# Tuning a minibinder against ferrous iron transport protein A

The target is ferrous iron transport protein A: MPLSMVEEGEPKTIVKVGGKEEVRKFLENLGFVDGTVVTVVSSLGGNMILKVKDSRVALGRDMASKIQVA

The starting design is an 82-residue minibinder: SEEDKEILERFFAVAKEMAKDDEELRKVIEELEKSGSESPREIIEKFKEFVEKRGDEESKELKHVVDVFMFQLKLAEEDEQQ

The two are predicted to dock like this:
Amino acid sequence: MPLSMVEEGEPKTIVKVGGKEEVRKFLENLGFVDGTVVTVVSSLGGNMILKVKDSRVALGRDMASKIQVA
Amino acid sequence: SEEDKEILERFFAVAKEMAKDDEELRKVIEELEKSGSESPREIIEKFKEFVEKRGDEESKELKHVVDVFMFQLKLAEEDEQQ
């Protein structure tokens, strides 16, 4: 399930980070790695505020769609 | 470019939400939003410098926001090369 389709407040676990290599590496450096729990804090138009590894991070929906969760 | 302007608008929306309880950060964001002569990249870089100088917990989350939006600008610029 793409992270971009997850409802607010529901914790999910990252299964895969897809996309181009530079996008994958960027997301991994922010903490989006396999096995990490992520929660959608809020959705702001084309952006999502996410909680990951004790921090809030904002991603555009197109970048969030590269992150598969379960 | 139009994509860069959209990225900047999204940046301000997110930054304002995450800094809504911090009057100093809100004032800096509002001042940058009023700046009409600078490029989106220059504006976000100025915010980055301010956030890096503060170094507190709220600034750490905003640093991540800066990094994400700077990355989005980089991707948009690469698409314009074609």
């Amino acid at each position: 399930m793409p992270l971009s389709m997850v409802e607010e407040g529901e914790p999910k676990t990252i299964v895969k980070v897809g996309g181009k290599e530079e996008v994958r590496k960027f997301l991994e450096n922010l903490g989006f790695v396999d096995g990490t729990v992520v929660t959608v804090v809020s959705s702001l138009g084309g952006n999502m505020i996410l909680k990951v590894k004790d921090s809030r991070v904002a991603l555009g929906r197109d970048m969030a769609s590269k992150i598969q969760v379960a | 470019s139009e994509e860069d302007k959209e990225i900047l608008e999204r940046f301000f929306a997110v930054a304002k939400e995450m800094a809504k309880d911090d009057e100093e950060l809100r004032k800096v964001i509002e001042e940058l939003e009023k700046s009409g002569s600078e490029s989106p990249r220059e504006i976000i870089e100025k915010f980055k410098e301010f956030v890096e100088k503060r170094g507190d917990e709220e600034s750490k989350e905003l640093k991540h926001v800066v990094d994400v939006f700077m990355f989005q600008l980089k991707l948009a610029e690469e698409d314009e090369q074609q």

The site combines a stretch of β-sheet with neighbouring helices. Binder helix 1 lies against the target's strand residues L44, N47, I49, R56 and A58. Binder helix 4 runs from the target's R56, past A58 and L59, to a helical patch formed by E22, V23, F26 and M63.

Every structure and outcome here is computed, and none has been measured. Each variant is compared with the working design, meaning the best sequence up to that point.

## 1. M70L

Swapped into the working design, M70L leaves predicted binding about the same. Position 70 is on binder helix 4, but neither methionine nor leucine keeps a steady contact with the target. One hydrophobic side chain probably just stands in for another, and M70 stays.

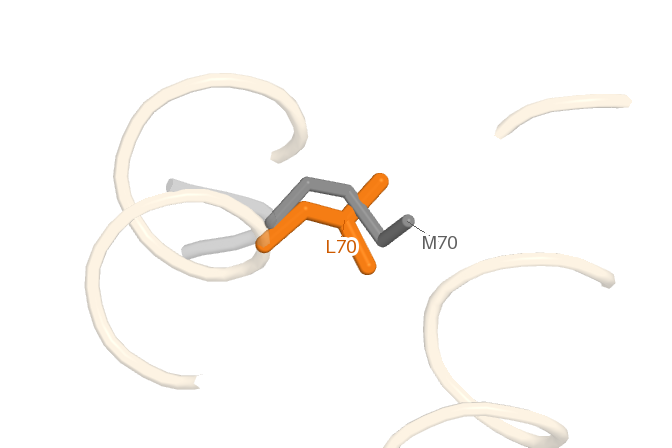
M70L, with the old side chain in gray and the new in orange; target residues are blue in close-ups, but none is near enough to draw here. These views use one predicted model apiece and draw its polar contacts as dashes; the text goes by what most predictions agree on, which may be fewer bonds.

## 2. E17L

In the computational screen, E17L is predicted to weaken binding. The glutamate, on binder helix 1, rests against the target's L44 and I49, whereas leucine keeps only I49. The binder's V14 also loses touch with target A58. Leucine looks like a natural partner for this hydrophobic pair, but the position may be partly exposed and better served by a polar tip. E17 is retained.

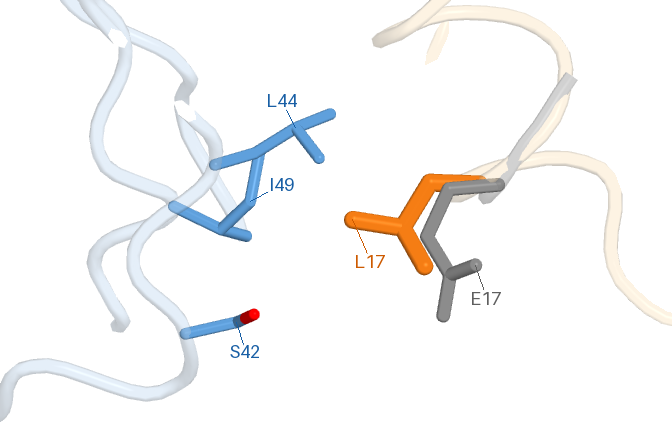
E17L beside target S42, L44 and I49.

## 3. Q72W

The Q72W variant is expected to bind about as tightly as the working design. Glutamine on binder helix 4 lies against target M63, while tryptophan finds no lasting partner. Bulk alone seems to add nothing here, and the mutation is not kept.

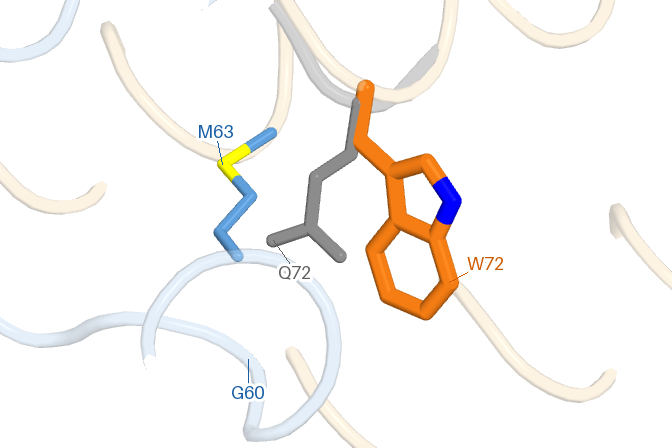
Q72W with target G60 and M63.

## 4. E17P

Introducing E17P severely impairs predicted binding. Where glutamate sat against target L44 and I49, there is now no reliable bound structure to inspect. Proline lacks the backbone NH needed for helical hydrogen bonding, so distortion of binder helix 1 is a likely cause. The working design is unchanged.

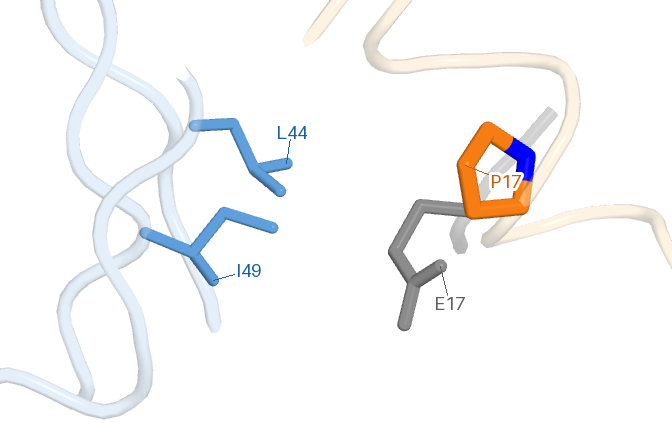
E17P near target L44 and I49.

## 5. M18R

The calculation predicts much weaker binding for M18R. Methionine on binder helix 1 leans against target R56, and with arginine the binder cannot be placed with any certainty. A plausible reason is repulsion, since a neutral, flexible neighbour of R56 has become another positive charge. M18 stays.

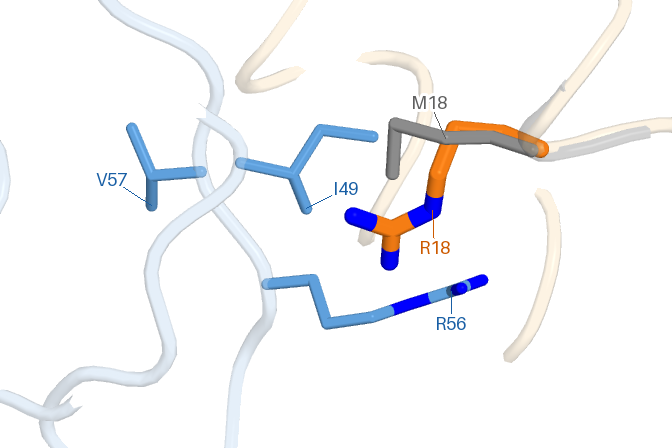
M18R laid onto the earlier design's pose, with target I49, R56 and V57.

## 6. F71I

The F71I variant is predicted to bind far less tightly than the working design. The ring on binder helix 4 nestles among target E22, V23, F26 and M63, while the isoleucine version yields no trustworthy complex. A shorter, β-branched side chain probably cannot cover this largely hydrophobic patch as a broad aromatic ring does. F71 is retained.

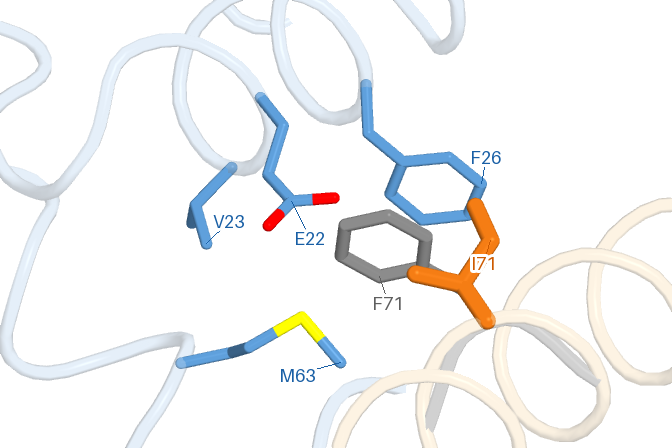
F71I superimposed on the earlier design's pose, among target E22, V23, F26 and M63.

## 7. E78Q

Placed in the working design, E78Q makes no appreciable difference to modelled binding. E78, toward the end of binder helix 4, sits near another negative charge, target E22. Glutamine removes that pairing and only grazes E22. The repulsion apparently costs little, and E78 stays.

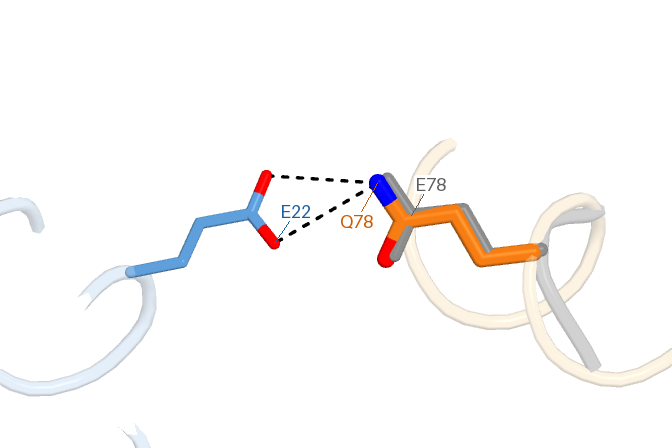
E78Q opposite target E22.

## 8. Q72Y

In the screen, Q72Y is predicted to strengthen binding. Tyrosine preserves the glutamine's contact with target M63, adds packing against D62, and hydrogen-bonds to both D62 and the backbone of G60. Elsewhere, the binder's R10 gains a hydrogen bond to target N47.

Since tryptophan brought no gain, the benefit probably comes from tyrosine's particular geometry, a rigid ring holding a hydroxyl within reach of polar partners. Q72Y joins the working design.

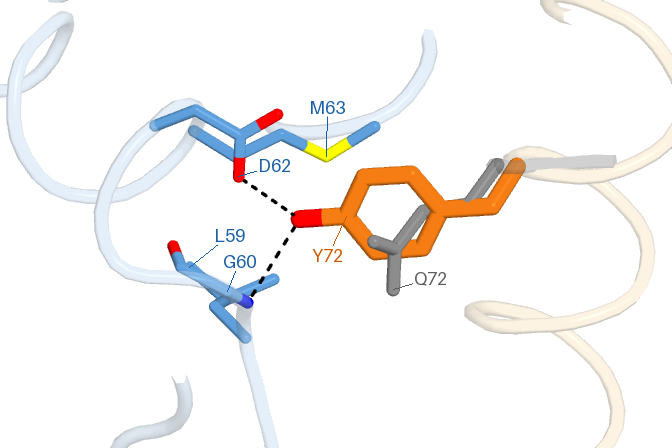
Q72Y with target L59, G60, D62 and M63.

## 9. E78R

The E78R variant is computed to bind about as well as the working design, which now carries Y72. Arginine turns the like-charge pairing with target E22 into a salt bridge. Negative, neutral and positive side chains thus fare alike, perhaps because water screens charges at this end of the interface. The mutation is not carried forward.

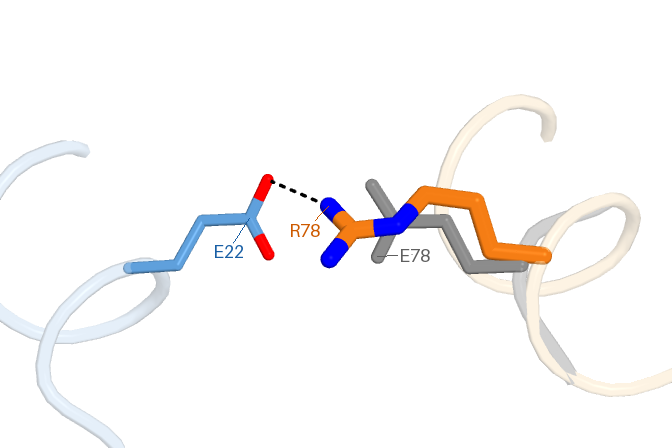
E78R opposite target E22.

## 10. Y72L

Making the Y72L mutation reduces predicted binding. Leucine still touches target M63, but it gives up the packing on D62 and the hydrogen bonds to D62 and the G60 backbone. This supports the idea that tyrosine's reach and hydroxyl matter beyond simple hydrophobic contact. Y72 stays.

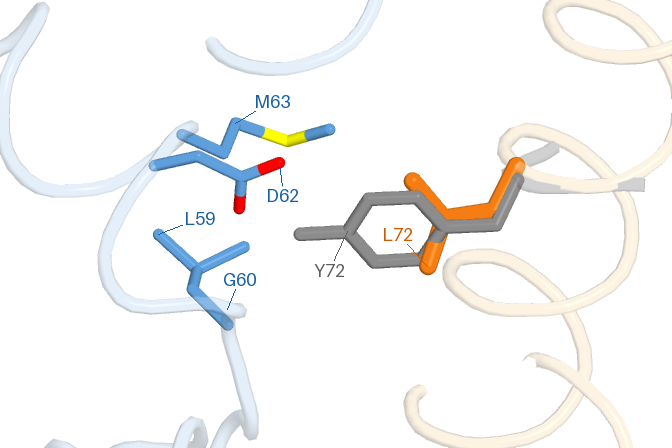
Y72L with target L59, G60, D62 and M63.

## 11. E61R

The prediction for E61R is weaker binding. Glutamate on binder helix 4 packs against target R56, forms a salt bridge with it and hydrogen-bonds to its backbone. Arginine replaces all of this with a nearby like charge.

The binder's M18 also loses a backbone hydrogen bond to R56, and its Y72 stops packing against target D62, although its V14 picks up target I49. Charge seems to matter more here than at binder position 78, probably because this pair is so closely engaged. E61 is retained.

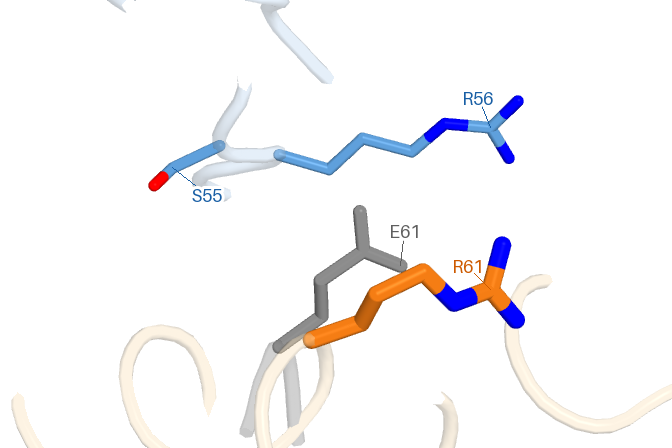
E61R beside target S55 and R56.

## 12. V68T

The V68T variant is predicted to bind more tightly than the working design. Valine on binder helix 4 contacts target F26 and L59. Threonine instead settles against target A58 and hydrogen-bonds to its backbone. The binder's H64 gains contact with target L30, while its V14 lets go of A58.

Threonine has nearly the shape of valine, with a hydroxyl in place of a methyl. It likely helps by satisfying a backbone polar group on the target strand, which valine's side chain cannot do. V68T is carried forward alongside Q72Y.

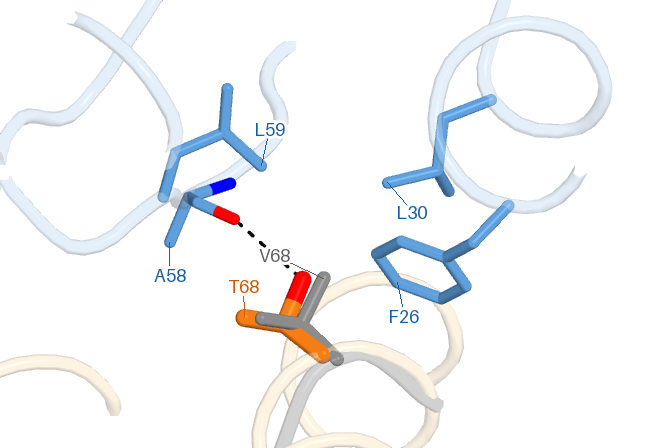
V68T among target F26, L30, A58 and L59.

## 13. E17A

Swapped into the working design, E17A lowers predicted affinity. Alanine only brushes target L44 and I49, where glutamate lay against both. Because alanine is very comfortable in a helix, lost reach is a likelier explanation than damage to the fold. E17 stays.

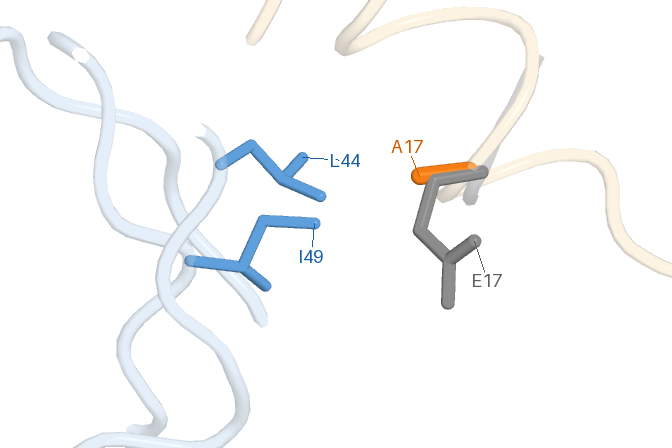
E17A near target L44 and I49.

## 14. F69M

The screen predicts that F69M weakens binding. Phenylalanine on binder helix 4 makes only glancing contact with target N47, and methionine has no steady partner. The binder's neighbouring residues shift, however: T68 trades packing on target A58 for F26, and Y72 no longer packs against target G60. The ring may help hold helix 4 in position, and it is retained.

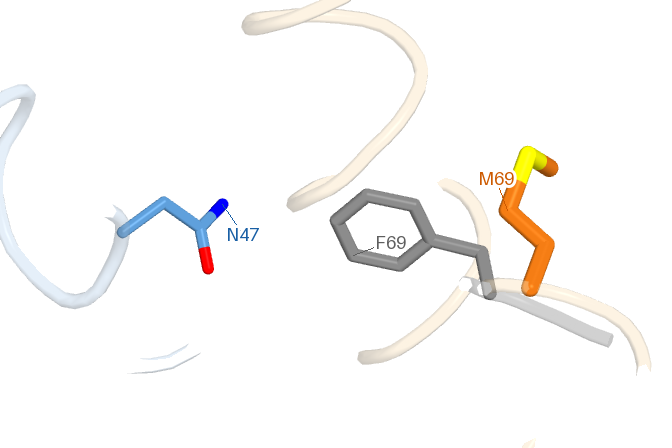
F69M with target N47.

## 15. E58L

The E58L variant is expected to bind more tightly than the working design. The binder's E58, on helix 4, has no persistent target contact, and leucine merely skims target R56. The backbone hydrogen bond from binder M18 to R56 is lost.

These contacts do not explain the gain. Leucine might stabilize the helix or alter the surroundings of the nearby salt bridge, but that is conjecture. E58L joins V68T and Q72Y in the working design.

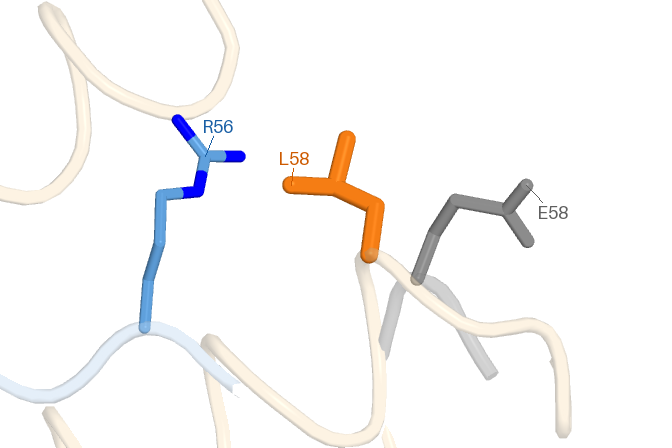
E58L near target R56.

## 16. V66A

Introducing V66A sharply reduces predicted binding. Neither side chain at this helix 4 position has a steady contact with the target, yet the interface rearranges. Binder H64 loses target V57, and binder T68 gives up both its packing and its hydrogen bond at target A58, touching F26 instead.

Valine probably supports the binder's own packing, so that trimming it changes how helix 4 meets the strand. V66 stays.

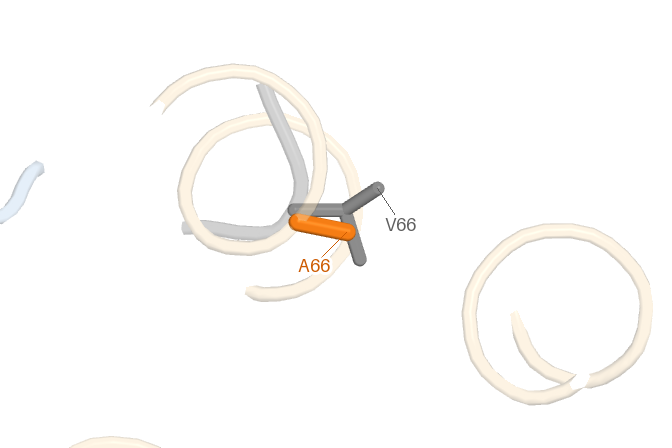
V66A, with no target residue close enough to be drawn.

## 17. E17Q

In the calculation, E17Q leaves predicted binding essentially unchanged. Glutamine keeps the contact with target I49 and loses L44. Leucine lost L44 too and fared worse, so that contact alone is unlikely to decide the result. Taken together, the variants at binder position 17 suggest a preference for a long, polar-tipped side chain, with the charge optional. The working design keeps E17.

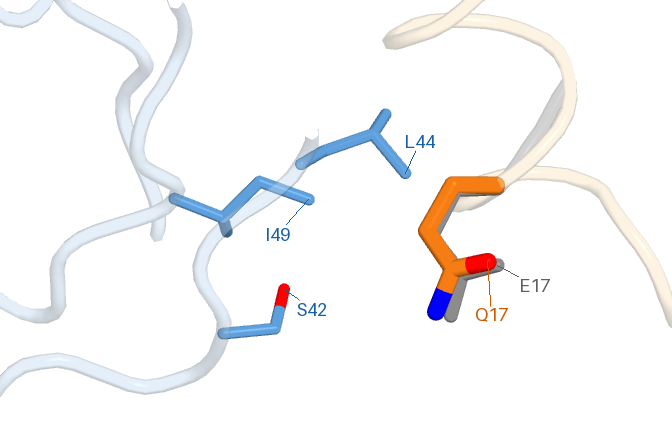
E17Q beside target S42, L44 and I49.

## 18. R10E

The R10E variant is modelled as binding less tightly than the working design. Arginine on binder helix 1 lies against target N47 and hydrogen-bonds to it, whereas glutamate scarcely reaches it. Binder T68 also loses its packing on target A58, and binder Y72 loses its packing and hydrogen bond with target D62. The shorter side chain may be to blame, as may a new negative charge in the vicinity of D62. R10 is retained.

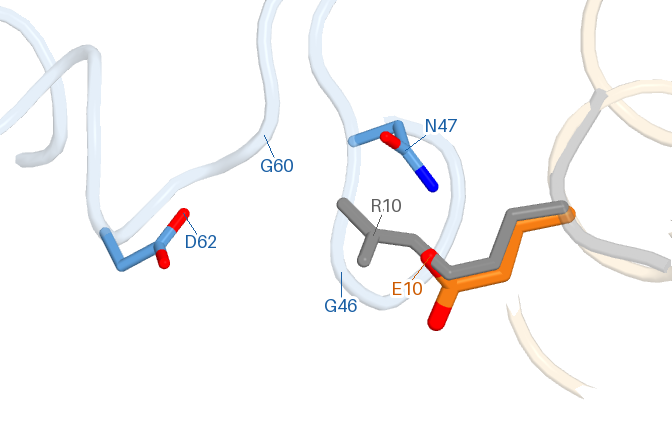
R10E with target G46, N47, G60 and D62.

## The final design and what the target favors

The best design carries E58L, V68T and Q72Y. It is predicted to bind far better than the starting design, and its interface is modelled with confidence.

Its sequence is: SEEDKEILERFFAVAKEMAKDDEELRKVIEELEKSGSESPREIIEKFKEFVEKRGDELSKELKHVVDTFMFYLKLAEEDEQQ

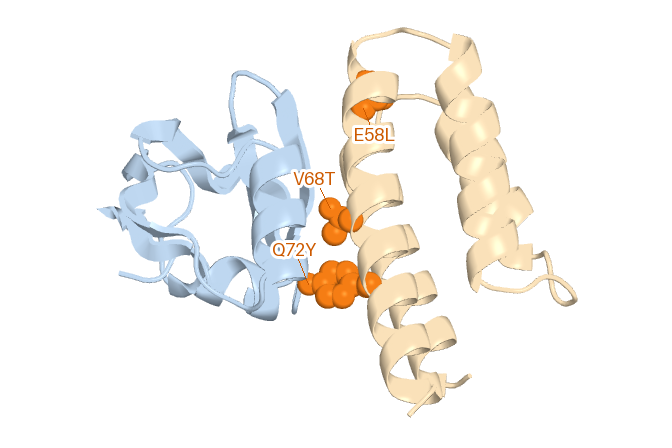
The final complex, with the target in pale blue, the binder in pale orange and the side chains changed by E58L, V68T and Q72Y as orange spheres.

On binder helix 4, the predictions favor hydrophobic packing combined with well-placed polar groups. F71 supplies an aromatic ring for the target patch around V23, F26 and M63. Position 68 suits a small hydroxyl-bearing residue that meets the backbone of target A58, and position 72 suits a tyrosine that reaches target G60 and D62. An acidic residue at 61 complements target R56. Leucine is favored over glutamate at binder position 58, for reasons that remain unclear. The binder's H64 and L75 also touch the target, but neither was varied.

On binder helix 1, the predictions favor arginine at 10 against target N47, glutamate or glutamine at 17 over target I49, and a neutral methionine at 18 beside target I49 and R56.

They argue against positive charge at binder positions 18 and 61, glutamate at 10, smaller aliphatic replacements for the rings at 71 and 72, and proline, alanine or leucine at 17. They also favor preserving the binder's V66 and F69, which appear to support the interface while hardly touching the target. Changing the charge at binder position 78 brings no predicted benefit, even when it creates a salt bridge.